Q: The target is a type II toxin-antitoxin system mRNA interferase toxin of the RelE/StbE family, from Paracoccaceae.

Target sequence: MPSARPDWTDEARQDLAAIIAYIAADNPAAADAFLDRIIDRTDSLPHHPHAFRKGRLPGTREMVLHPHYILVYAPRADGILILRLLHSARNWP

Starting nanobody binder, numbered sequentially: QVQLVESGGGLVQPGGSLRLSCAASGIPFRVLGSGWYRQAPGKQRELVARSFNDKYLRYADSVKGRFTISRDNDKSTVYLQMNSLKPEDTAVYYCNIIYFNLITGTLEQSWGQGTQVTVSS

A: Every structure and outcome here is a computed view of the interface, not a laboratory measurement.

Q: What happens in the first round, with L107Y in the binder's CDR3?

A: The original leucine rests against target W8 and I39. Tyrosine is predicted to impair binding severely, and the nanobody can no longer be placed reliably. That leaves no contacts to interpret, though the larger, rigid ring may not fit.

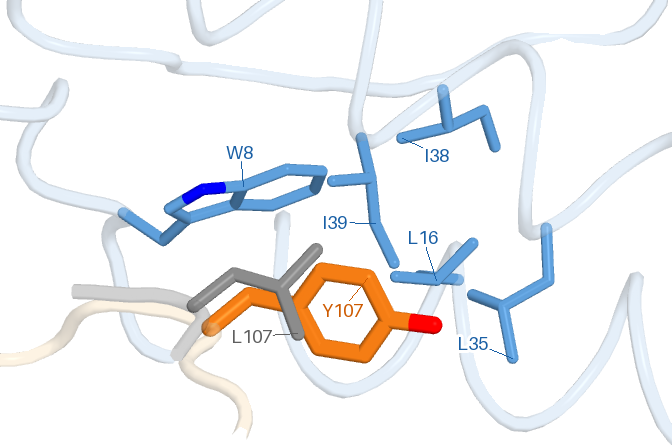
L107Y, with the old side chain in gray, the new one in orange, and target W8, L16, L35, I38 and I39 in blue. These views use one predicted model apiece and draw its polar contacts as dashes; only those that persist from model to model count as bonds in the text.

Q: What about L107I at the same position?

A: Exchanging the leucine beside target W8 and I39 for its isomer is computed to be unfavorable. Isoleucine keeps both contacts and adds a backbone hydrogen bond to target R5, but binder F52 loses touch with target L35. Branching nearer the backbone may shift how the nanobody sits.

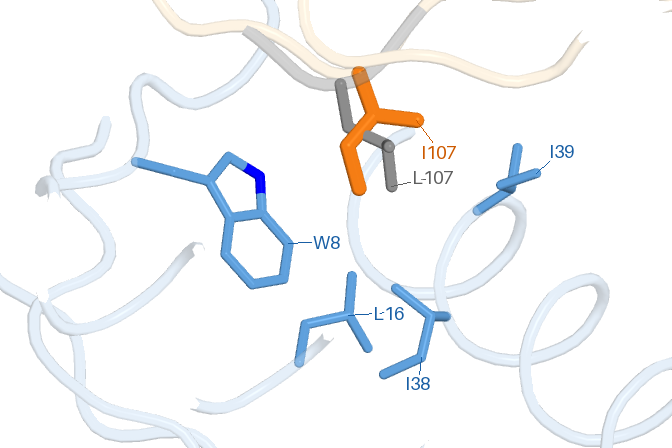
L107I beside target W8, L16, I38 and I39.

Q: How does I98M, also in CDR3, fare?

A: Binder I98 lies against L35 and I39 on a target helix. Methionine is computed to be highly unfavorable, yielding no dependable model of the complex. Both side chains are hydrophobic, so isoleucine's compact shape is perhaps what matters.

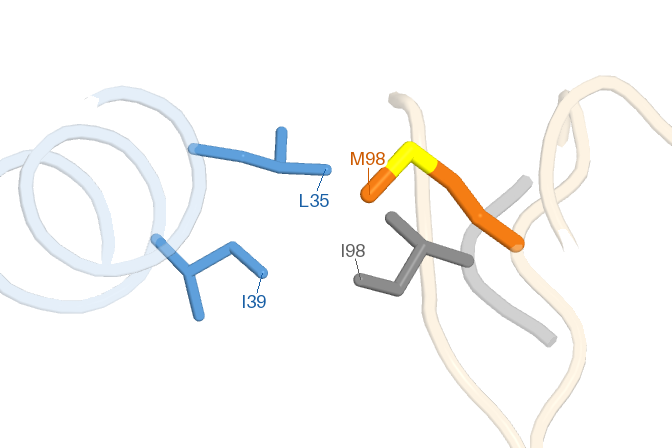
I98M with target L35 and I39.

Q: In CDR2, what does F52Y do?

A: The phenylalanine nestles among target I20, A24, A31, D32 and L35. Adding a hydroxyl is predicted to impair binding. Tyrosine forms a hydrogen bond with D32 and still meets I20 and L35, but loses both alanines. The polar bond apparently does not repay the lost packing.

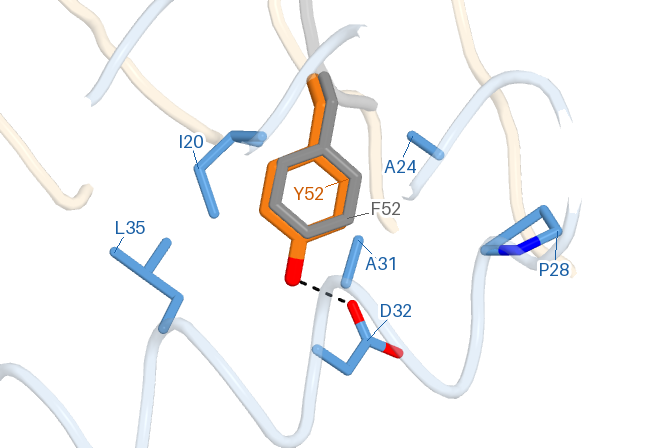
F52Y among target I20, A24, P28, A31, D32 and L35.

Q: And R30E+L32H, together in CDR1?

A: Binder R30 sits near the similarly charged target R13, while binder L32 touches target L16, A17 and L35. The pair is computed to be unfavorable. E30 forms a salt bridge with R13, but H32 retains only A17. Elsewhere, binder R50 gains packing against target D32 and a salt bridge with target D36, while binder F52 loses target A24. Lost hydrophobic contact may outweigh the new charge pairs, though neither substitution is tested alone.

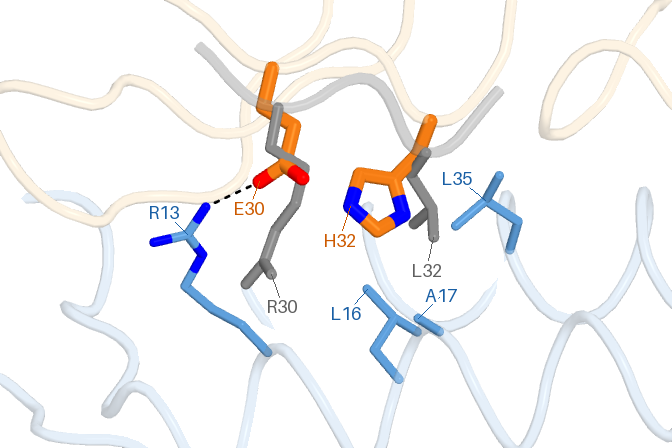
R30E+L32H with target R13, L16, A17 and L35.

Q: What comes of F100I in CDR3?

A: The ring of binder F100 contacts target W8, R13 and L16. This substitution is predicted to impair binding greatly, and no trustworthy bound arrangement emerges. A smaller, branched side chain probably cannot cover the same surface.

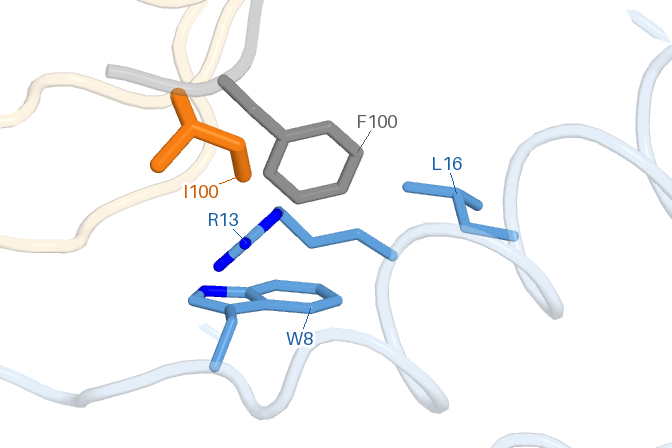
F100I near target W8, R13 and L16.

Q: How about N53I in CDR2?

A: The asparagine only grazes target A21. Isoleucine is predicted to improve binding, so this variant replaces the starting design as the baseline. I53 packs against A21, whose methyl group likely suits a nonpolar neighbor better than an amide.

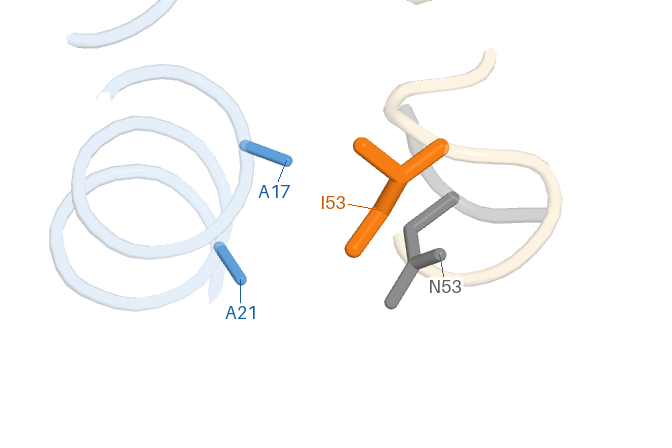
N53I beside target A17 and A21.

Q: On that baseline, what is the effect of R50H+F52W in CDR2?

A: Binder R50 makes a salt bridge with target D32, and F52 touches target I20, A24, P28, A31, D32 and L35. Changing both is computed to be strongly unfavorable and leaves the nanobody's placement uncertain. Histidine is shorter than arginine and mostly neutral, while tryptophan may crowd the site. Either or both could be responsible.

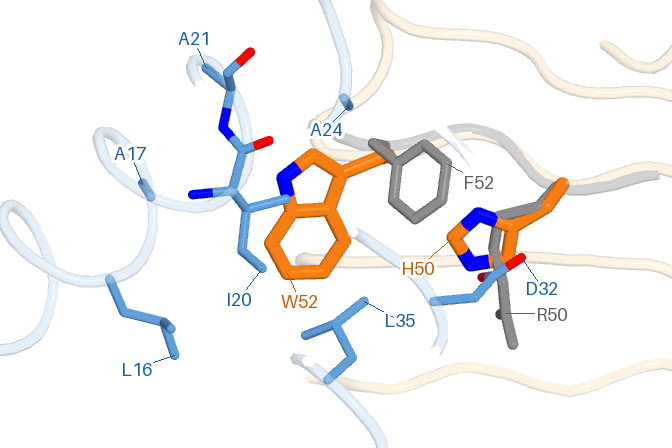
R50H+F52W with target residues including I20, A24, D32 and L35.

Q: What if the binder takes I53L?

A: The isoleucine leans on target A21. With leucine, predicted binding is essentially unchanged, and I53 stays. Leucine reaches target A17 and I20 as well as A21, but the wider contact brings no evident gain. The position seems to accept either aliphatic shape.

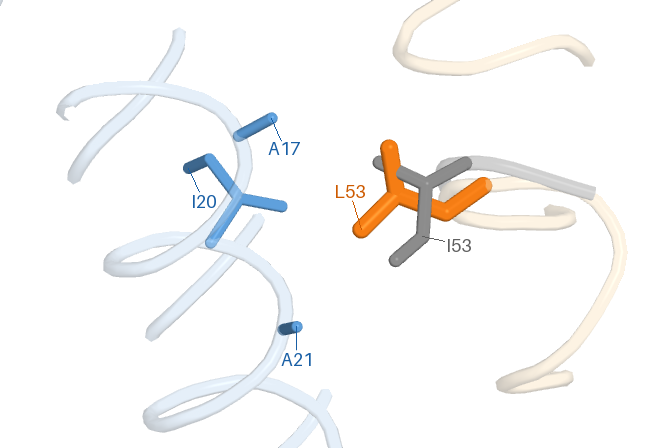
I53L with target A17, I20 and A21.

Q: Where does R58L in CDR2 lead?

A: The arginine lies along target P28 and A29 and forms a salt bridge with target D32. Its replacement is computed to be about neutral, so the baseline keeps R58. Leucine packs against all three without a charge. This suggests the salt bridge is replaceable, perhaps because binder R50 also pairs with D32.

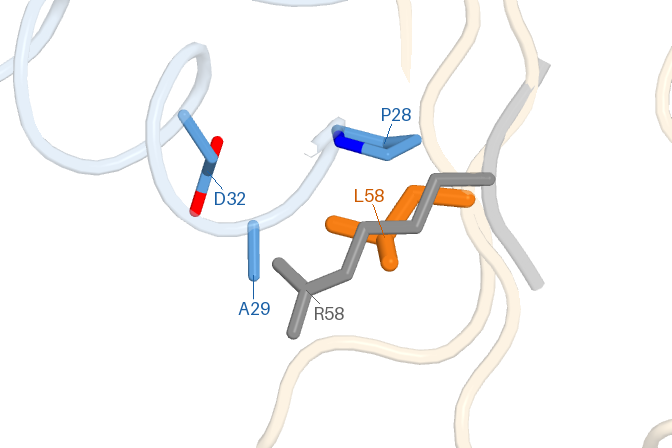
R58L near target P28, A29 and D32.

Q: And Y56W, in the same loop?

A: Binder Y56 covers target A21, A24 and A25. Tryptophan is predicted to impair binding sharply. It keeps A24 and A25 but loses A21. The bulkier ring may sit poorly on this alanine patch, although that lost contact hardly explains so large an effect.

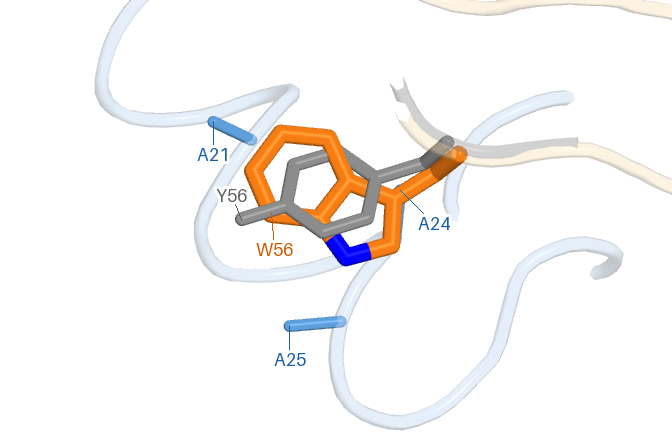
Y56W beside target A21, A24 and A25.

Q: Back in CDR3, how does F100H compare with the baseline?

A: Replacing the phenylalanine that meets target W8, R13 and L16 is computed to be very unfavorable. Histidine makes no persistent contact with the target. Taken with F100I, this suggests that the site needs a ring that is both broad and hydrophobic.

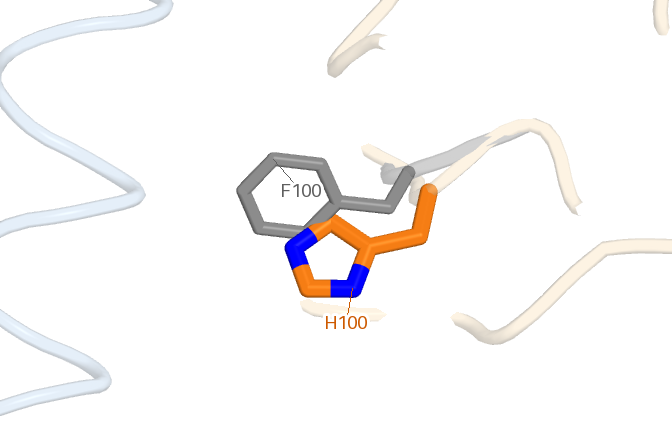
Close-up of F100H in the binder.

Q: What does the round with L107M show?

A: In the current baseline, binder L107 touches target W8 and L16. Methionine is predicted to impair binding substantially. It holds on to W8 but trades L16 for target I38 and I39. A flexible, unbranched chain may fill this space less snugly than leucine.

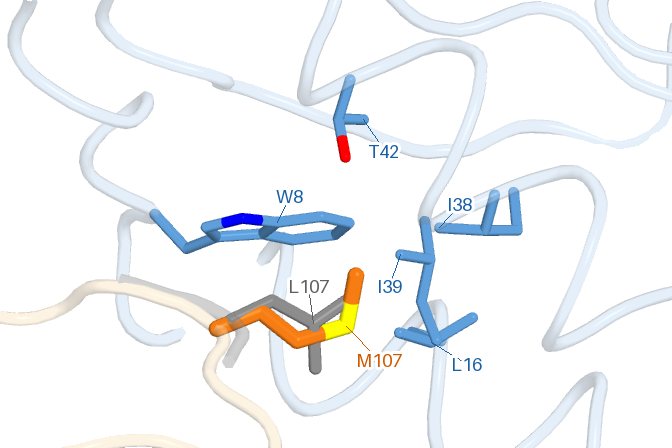
L107M among target W8, L16, I38, I39 and T42.

Q: What about nearby G105S?

A: Binder G105 shares a backbone-to-backbone hydrogen bond with W8, in a target loop. Serine is computed to be favorable and joins N53I in the baseline. The same bond persists, so the contacts do not explain the gain. Serine is less flexible than glycine and might steady CDR3 in its bound shape.

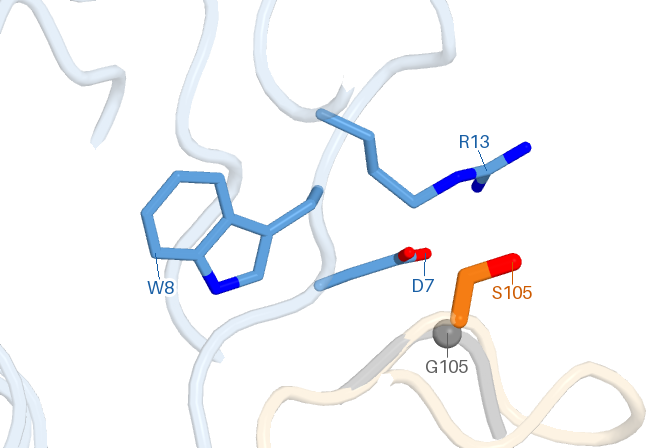
G105S with target D7, W8 and R13.

Q: How does R30M+G33A in CDR1 turn out?

A: Binder R30 is close to the positive charge of target R13, and binder G33 has no consistent target contact. Together the substitutions are predicted to improve binding, and both enter the baseline. M30 just brushes target A17, as A33 does target L35. Relief of charge repulsion or a stiffer backbone could contribute, but the credit cannot be divided between them.

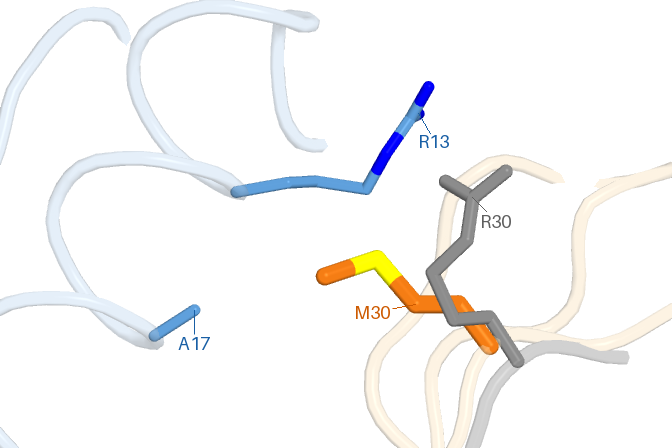
R30M near target R13 and A17.

Q: What happens with L107V?

A: Binder L107 now contacts target W8, L16 and I39. Shortening it is computed to be unfavorable, so leucine remains. Valine touches only W8, probably because it lacks the reach to span the patch.

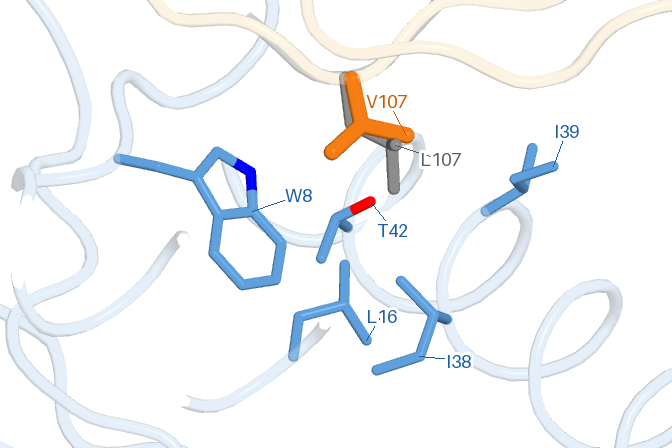
L107V with target W8, L16, I38, I39 and T42.

Q: Which design comes out best overall?

A: The nanobody carrying R30M+G33A+N53I+G105S. That combination is predicted to improve binding greatly over the start, and its interface is modelled with confidence.

Its sequence: QVQLVESGGGLVQPGGSLRLSCAASGIPFMVLASGWYRQAPGKQRELVARSFIDKYLRYADSVKGRFTISRDNDKSTVYLQMNSLKPEDTAVYYCNIIYFNLITSTLEQSWGQGTQVTVSS

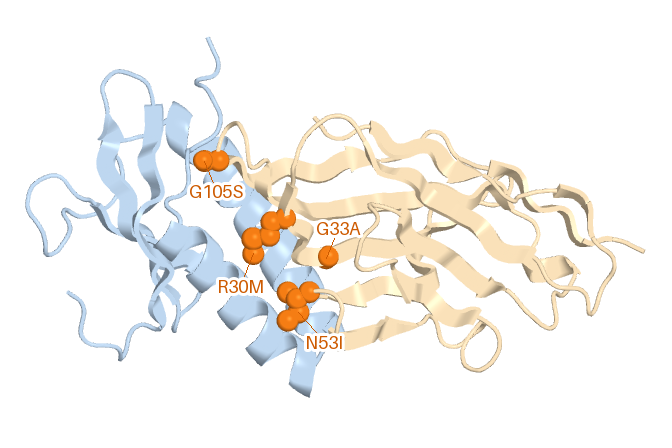
The whole final complex, with the target in pale blue, the binder in pale orange and the side chains that differ from the start as orange spheres.

Q: So what does this target want from a binder?

A: The predictions favor closely fitted hydrophobic side chains against the target's helices and W8. In CDR3, that means isoleucine at 98 against target L35 and I39, phenylalanine at 100 against target W8, R13 and L16, and leucine at 107 across target W8, L16 and I39. Serine is preferred to glycine at 105, where the backbone bonds to W8.

In CDR2, they favor F52 in the patch around target I20 and L35, Y56 over the alanines, and isoleucine or leucine at 53 beside target A21. Binder R50 retains its salt bridge with target D32, though its value is never isolated, while position 58 accepts arginine or leucine. In CDR1, the favored design keeps L32 against target L16 and A17 and combines M30 with A33.

The predictions argue against enlarging the rings at binder positions 52 and 56, putting histidine into the hydrophobic contacts, or reshaping 98, 100 and 107, even with other nonpolar residues. A new hydrogen bond or salt bridge appears to be a poor trade for lost packing. The computed gains come from leaving that core intact and changing positions whose side chains start with little or no packing against the target.